# Fitting a nanobody to a PqqD family chaperone

This site mixes exposed hydrocarbon with charge: aromatic and aliphatic side chains on helices and a strand lie among several carboxylates. A binder has to cover the oily surface without stranding the polar groups beside it. The target is a PqqD family peptide modification chaperone from Pontixanthobacter, possibly one domain of it. All structures and binding effects here come from computation, not from experiment.

Target: MSAIRKASGEFIETDVDDETIIVSLASGELFSVKETGLAIWKLIDGSRDRGQLITALSAAYSVDETEIAYDIDAFLTDAARAGLLA

Starting nanobody: DVQLVESGGGVVQPGGSLRLSCVASGYSVSDYTTGWYRQAPGKEREKVAHIPPDGTTFYADSAKGRFTISRDESKNTVYLQMNSLRPEDTAAYYCRAQKSPLSPDYWGQGTLVTVSS

Folding the sequences together gives this model.
């Protein structure tokens, strides 16, 4: 499966304390990601497909892959809708 | 306007049961992941259980076999049935709703559960 990539140039981001604020340039929509969402966002660097994201986060949080998969799928669906993924 | 209101907390003896309710407004409970969290004095808040939109249920090890999370879409409410309660279950219990980890989370005000003889 293809590695997942951010749509560089289609959003701006800035770090504020323990979260990242992302603004989609296409939609103007603002996101405030922290905790699990921030961890997912940081791992999307063009080197990992869905399964690899699941494995990495499951290991990082010591959480079952089935449980983390729901978070990752929900994140990816929303990020794709918002134009944040290539 | 998203709002969550917990209820059902109280004082109960060890071995007793309580049912917590989280009534949601501003969204449908079938579209959000709803979780129950608890925080005992001097401890960090911890997840107890959660239920994603597809209805799959997940539990922390401390809750497995004793607690049941469920959802009633007609009342837009998520429940936590707590059985076989122990003193270490004493905490403030909060519900949390989030559409996805990319989205904002919403928290209720909390409901207090005290388990003591």
């Amino acid at each position: 499966m293809s590695a997942i990539r951010k749509a560089s140039g289609e959003f701006i981001e800035t770090d504020v304390d323990d979260e990242t604020i992302i603004v989609s340039l296409a939609s103007g929509e603002l996101f405030s990601v922290k905790e699990t969402g921030l961890a997912i966002w940081k791992l999307i660097d063009g080197s990992r497909d869905r399964g690899q994201l699941i494995t990495a986060l499951s290991a990082a949080y010591s959480v079952d892959e089935t449980e983390i998969a729901y978070d990752i799928d929900a994140f990816l669906t929303d990020a794709a809708r918002a134009g944040l993924l290539a | 306007d998203v709002q969550l209101v917990e209820s059902g907390g109280g004082v109960v003896q060890p071995g007793g049961s309580l049912r917590l309710s989280c009534v949601a407004s501003g969204y449908s409970v079938s579209d959000y992941t709803t979780g129950w969290y608890r925080q005992a004095p001097g401890k960090e808040r911890e997840k107890v259980a959660h239920i994603p939109p597809d209805g799959t249920t997940f539990y922390a090890d401390s809750a497995k076999g004793r607690f049941t999370i469920s959802r009633d879409e007609s009342k837009n409410t998520v429940y936590l049935q707590m059985n076989s309660l122990r003193p270490e279950d004493t905490a403030a219990y909060y519900c949390r709703a989030q559409k996805s980890p990319l989205s904002p989370d919403y928290w209720g005000q909390g409901t207090l559960v005290t388990v003591s003889s």

Numbering is sequential along each chain, without an antibody scheme. Replacements are always in the binder, and each round is compared with the current lead, initially the starting nanobody.

## Round 1: R96S/P101T/S103G

In CDR3, R96 forms a salt bridge with target E35, P101 rests against target I40, D71 and F75, and S103 hydrogen-bonds to target D78. The variant is predicted to bind far worse, and no reliable complex emerges. Lost charge pairing and a floppier loop could both contribute.

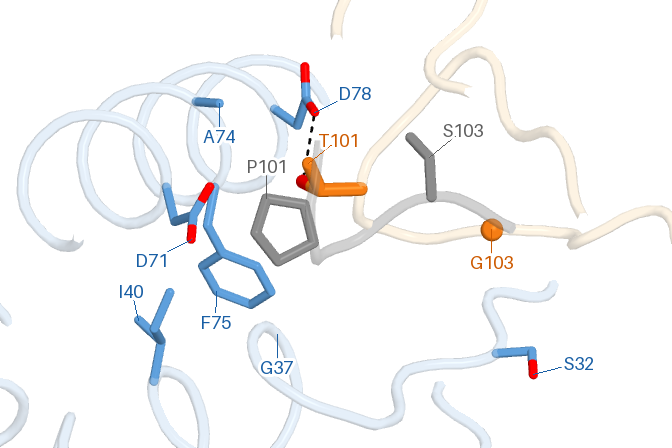
P101T/S103G near target I40, F75 and D78, with old side chains gray, new ones orange and target residues blue. Throughout, dashed lines are the polar contacts of just the one model drawn; the text goes by what most predictions agree on, which may be fewer bonds.

## Round 2: F58Y/P101A/L102A

CDR2's F58 lies against target T66 and E67. Beside P101, L102 covers target F31, F75, D78, A79 and L84. Predicted binding drops sharply, leaving no trustworthy arrangement. The alanines probably strip too much hydrocarbon from CDR3, though the tyrosine's effect cannot be separated.

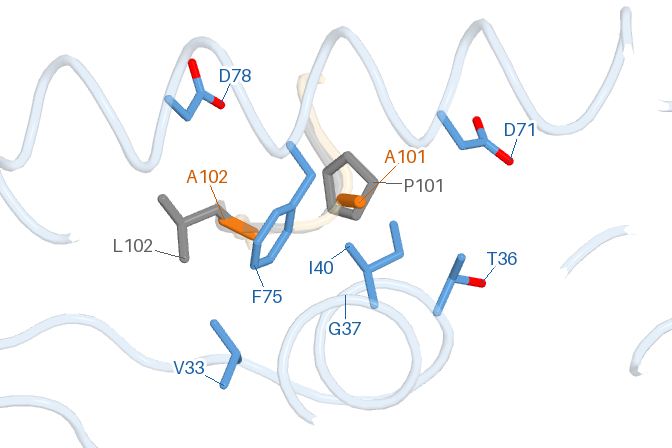
P101A/L102A near target V33, I40 and F75.

## Round 3: S103L

S103 gives up its hydroxyl, which bonds to target D78. This design is predicted to bind better and becomes the current lead. L103 meets target F31, and P101 gains target T36, although D54 loses target Y70. Covering an aromatic ring seems worth more here than the serine's hydrogen bond.

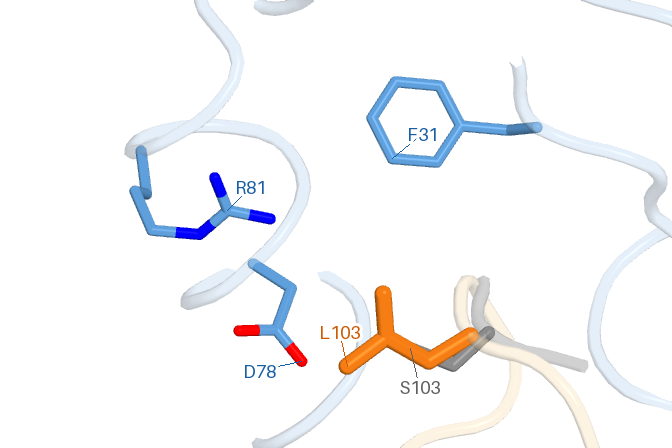
S103L with target F31, D78 and R81.

## Round 4: T33L/D105I

T33 in CDR1 grazes target Y70, while D105 in CDR3 pairs with target K34 but sits near the like charge of target E35. The pair is predicted to bind worse. L33 remains marginal and I105 leans on target E35. Relieving the repulsion may not repay the lost salt bridge.

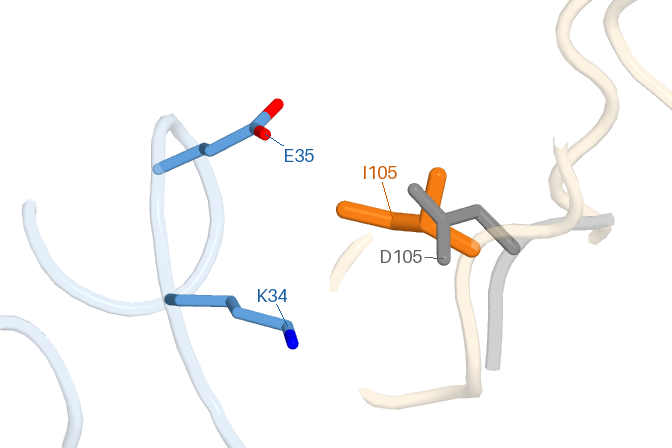
D105I with target K34 and E35.

## Round 5: D105P

Proline replaces the aspartate that pairs with target K34. The result is predicted to bind much worse. P105 makes no lasting contact, and P101 loses target T36. This lead may depend on the salt bridge, or on a loop shape that proline disturbs.

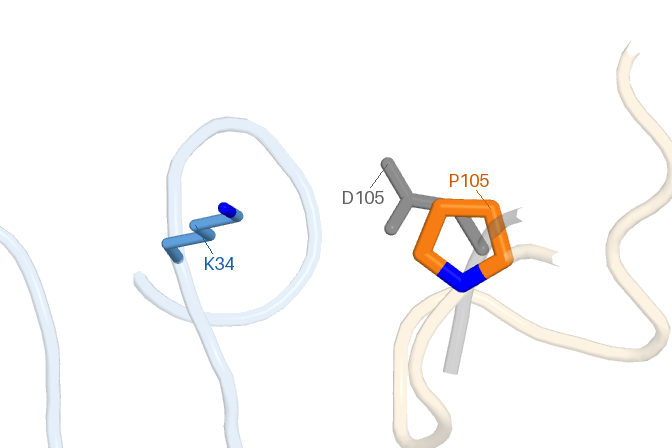
D105P beside target K34.

## Round 6: L102I

L102, seated among target F31, F75, A79 and L84, becomes its isomer. Modelled binding falls steeply, with no dependable placement of the nanobody. Branching closer to the backbone may fit poorly in this lead, but no contacts are available to confirm that.

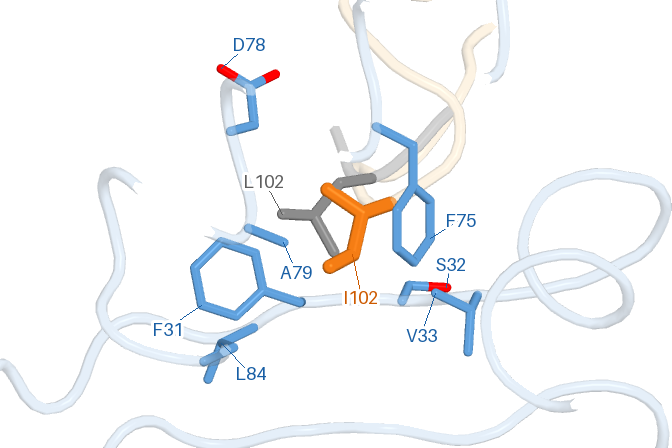
L102I among target F31, F75, A79 and L84.

## Round 7: R96Y

Tyrosine replaces the arginine that pairs with target E35. The nanobody is predicted to bind far worse and has no convincing docked position. Both serine and tyrosine remove the positive charge at 96, which suggests that this salt bridge matters.

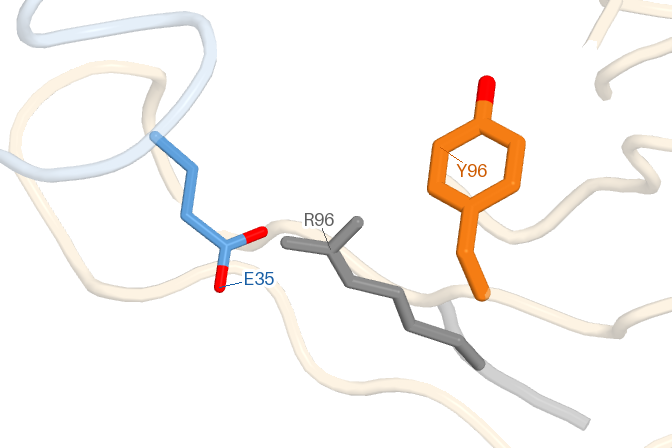
R96Y beside target E35.

## Round 8: T33P/P52V/F58P

T33 brushes target Y70, CDR2's P52 sits against the same ring, and F58 contacts target T66 and E67. A large loss of binding is predicted, and the complex is too uncertain to interpret. Adding and removing prolines could distort the binder's backbone.

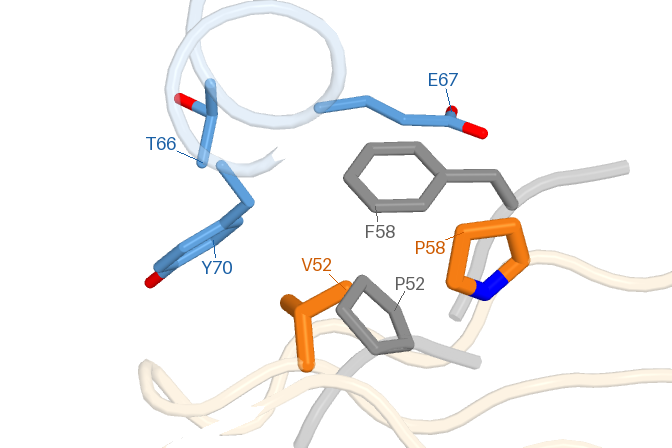
P52V/F58P near target T66, E67 and Y70.

## Round 9: L102F/D105Y

Aromatic rings replace L102, on the target's hydrophobic patch, and D105, the partner of target K34. This version is predicted to bind worse. F102 additionally reaches target V33 and A82, and Y105 hydrogen-bonds to target E35. However, the salt bridge is gone and L103 leaves target F31, so the larger rings may gain contact at a neighbor's expense.

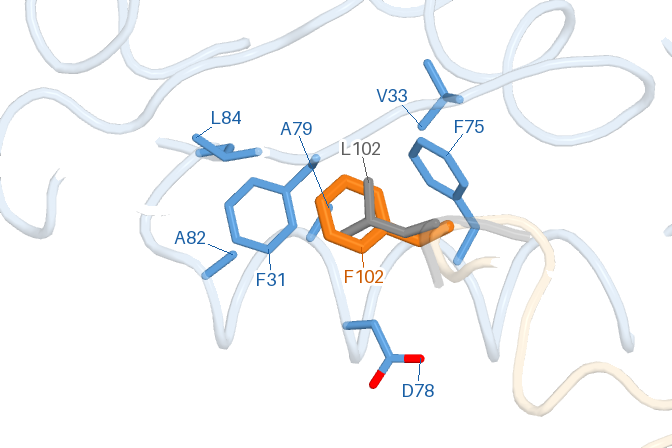
L102F among target F31, V33, F75 and A82.

## Round 10: H50R/L102I

H50 in CDR2 touches target E67, and L102 covers the patch around target F31 and F75. Together the replacements are predicted to bind better, and both enter the current lead.

R50 forms salt bridges with target E67 and D71, while I102 contacts target F31, V33, F75 and A79. D54 and T56 gain hydrogen bonds to target Y70, and D105 loses its pairing with target K34. Since L102I alone fares badly, the arginine probably drives the gain, anchoring CDR2 on the acidic helix in a way that accommodates isoleucine.

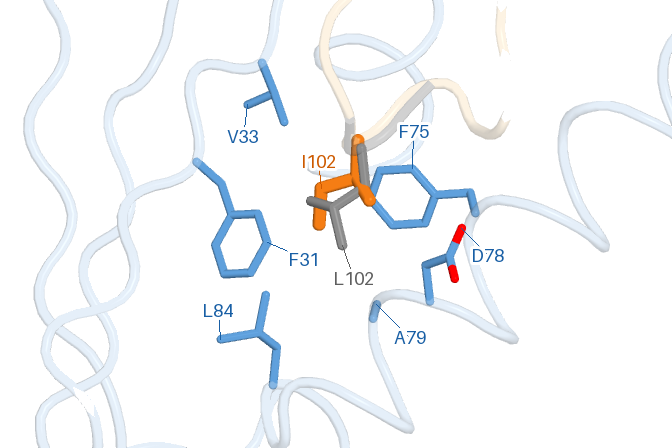
L102I among target F31, V33, F75 and A79.

## Round 11: P52R/T56I/S100A

P52 and T56 both touch target Y70, T56 also through a hydrogen bond. CDR3's S100 hydrogen-bonds to target D78 and the backbone of target A74. The combination is predicted to bind much worse and yields no credible complex. Lost hydroxyls or arginine's bulk could be responsible.

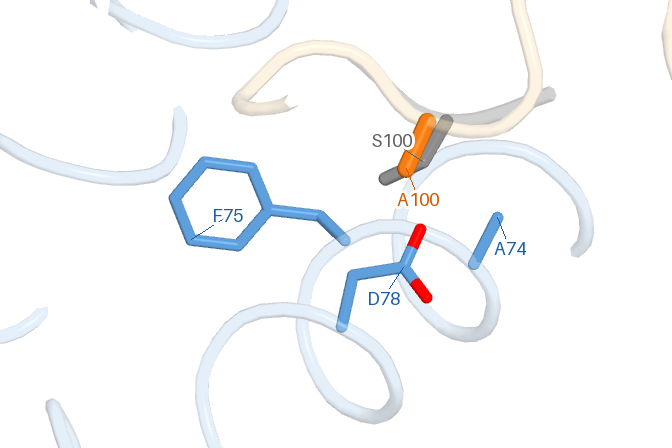
S100A near target A74, F75 and D78.

## Round 12: I102T/L103I

I102 covers target F31, V33, F75 and A79, and L103 also touches target F31. The prediction is for far worse binding. T102 hydrogen-bonds to target D78 but keeps only target F31 of its former partners, while I103 has no stable contact. A new polar bond apparently cannot make up for the uncovered hydrophobic surface.

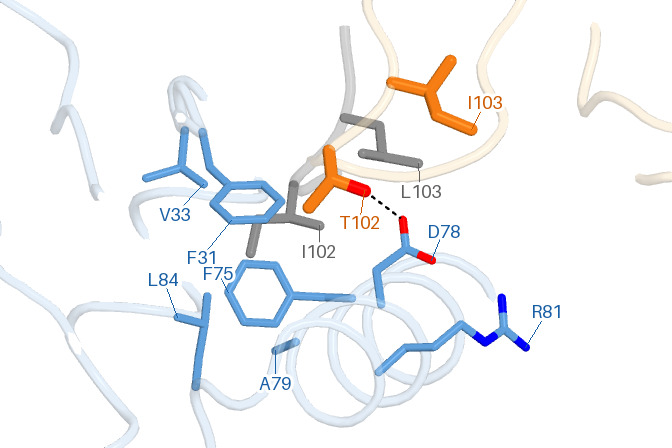
I102T/L103I near target F31, F75 and D78.

## Round 13: L103K

Lysine replaces the leucine lying on target F31. It is predicted to bind worse. K103 shifts to target D78 without forming a salt bridge. As with serine, a polar side chain here seems to offer less than leucine against the ring.

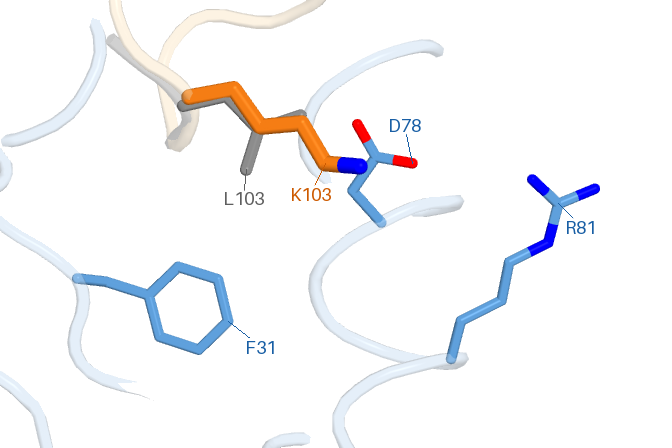
L103K with target F31, D78 and R81.

## Round 14: P52V/F58L

P52 contacts target Y70, and F58 spans target T66, E67 and Y70. Predicted binding suffers heavily. V52 still touches the tyrosine, but L58 keeps only target E67, and D54 loses its hold on target Y70. The proline and phenyl rings may jointly shape CDR2 around this tyrosine.

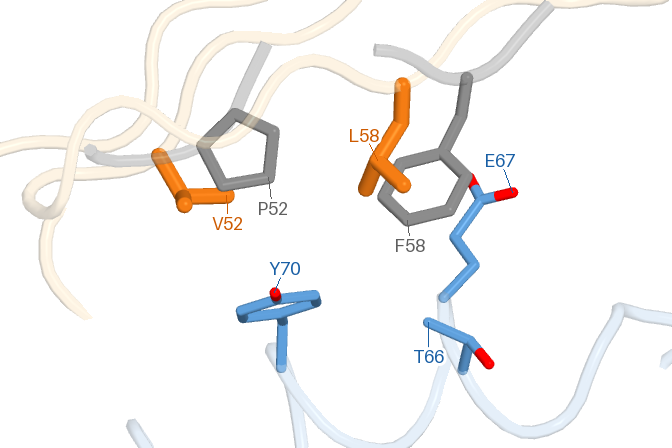
P52V/F58L near target T66, E67 and Y70.

## Round 15: S100D

Aspartate replaces the serine that bonds to target D78 and the backbone of target A74. The design is predicted to bind far worse, with no well-defined complex. A likely reason is that a hydrogen-bond donor becomes a negative charge facing another carboxylate.

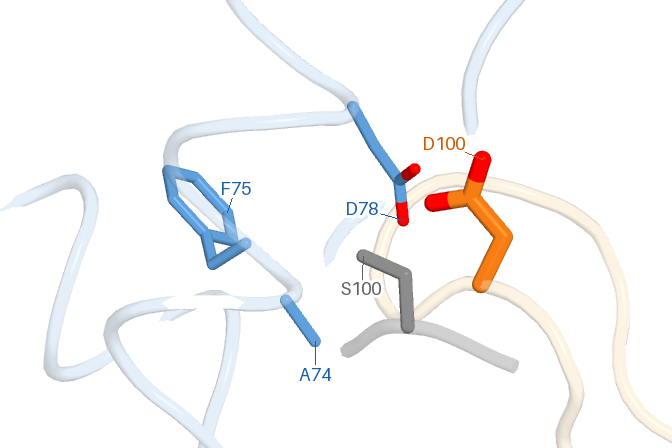
S100D near target A74, F75 and D78.

## Round 16: T56Q

T56, which touches and hydrogen-bonds to target Y70, becomes a longer amide. Predicted binding is essentially unchanged, so the current lead stays. Q56 only skims target T66, suggesting that the threonine's hydrogen bond is dispensable.

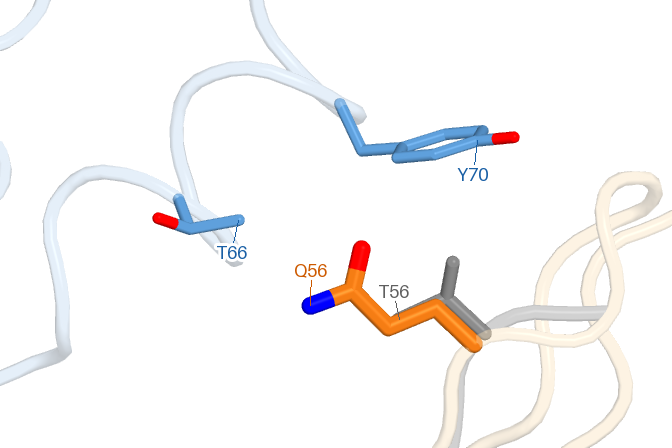
T56Q with target T66 and Y70.

## Round 17: F58R/P101Y/L103F

F58 lies along the target helix bearing E67 and Y70, P101 nestles against target I40, D71, A74 and F75, and L103 meets target F31. This set is predicted to bind much worse, and its placement is unresolved. Tyrosine may be too large for the proline's space, but any of the replacements could be at fault.

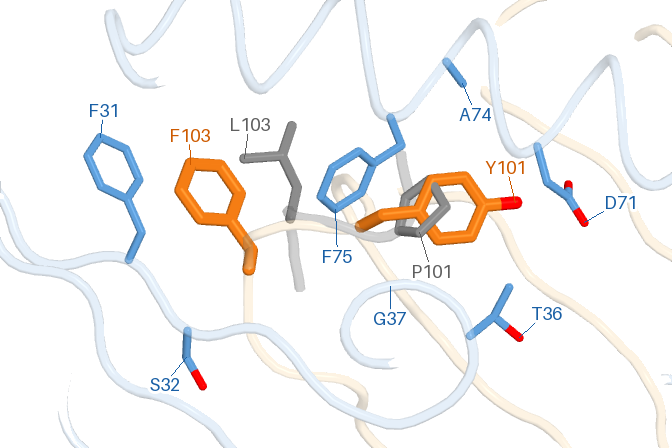
P101Y/L103F near target F31, A74 and F75.

## Round 18: Y32W/T56Q/D105P

CDR1's Y32 has no persistent target contact, T56 bonds to target Y70, and D105, now without its salt bridge, sits near target E35. The variant is predicted to bind better and takes over as the current lead.

I102 and L103 gain backbone hydrogen bonds to the backbone of target S32, Q56 rests on target Y70, and P105 just reaches target K34. Unlike in round 5, proline removes an unfavorable charge without sacrificing a salt bridge, and it may help align CDR3 with the target strand. W32 makes no sustained contact, so contacts reveal no role for it. No single replacement can be credited.

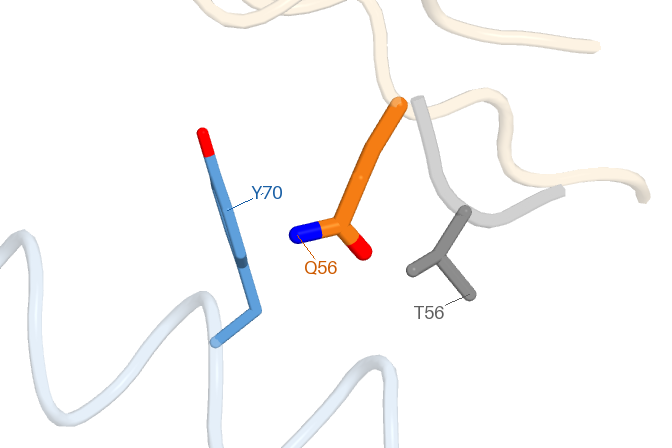
T56Q beside target Y70.

## The resulting design

The best design carries Y32W/H50R/T56Q/L102I/S103L/D105P. It is predicted to bind far better than the starting nanobody, and its interface is modelled with confidence.

Final nanobody: DVQLVESGGGVVQPGGSLRLSCVASGYSVSDWTTGWYRQAPGKEREKVARIPPDGQTFYADSAKGRFTISRDESKNTVYLQMNSLRPEDTAAYYCRAQKSPILPPYWGQGTLVTVSS

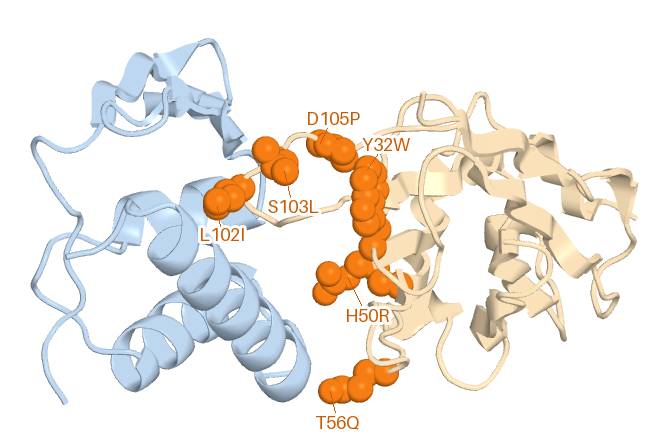
The final complex, with the target pale blue, the binder pale orange and side chains that differ from the start as orange spheres.

## What this target wants

The predictions favor a hydrophobic CDR3 tip flanked by positive charges. Binder P101, I102 and L103 cover the surface around target F31, V33 and F75, with backbone pairing to target S32. Leucine suits 103, while the choice between leucine and isoleucine at 102 depends on the surrounding design.

Framework K47 and R50 meet target E67, with R50 also reaching target D71, and R96 pairs with target E35. Binder S100 supplies a small, neutral donor for target D78. P52, D54 and F58 surround target Y70, where position 56 accepts threonine or glutamine.

The predictions discourage removing the charge at 96, putting an acid at 100, or placing small or polar residues at 102 and 103. Every variant altering P52, F58 or P101 also fares badly, though always alongside other replacements. Proline at 105 is favored only in a design where the aspartate has already lost its partner, target K34.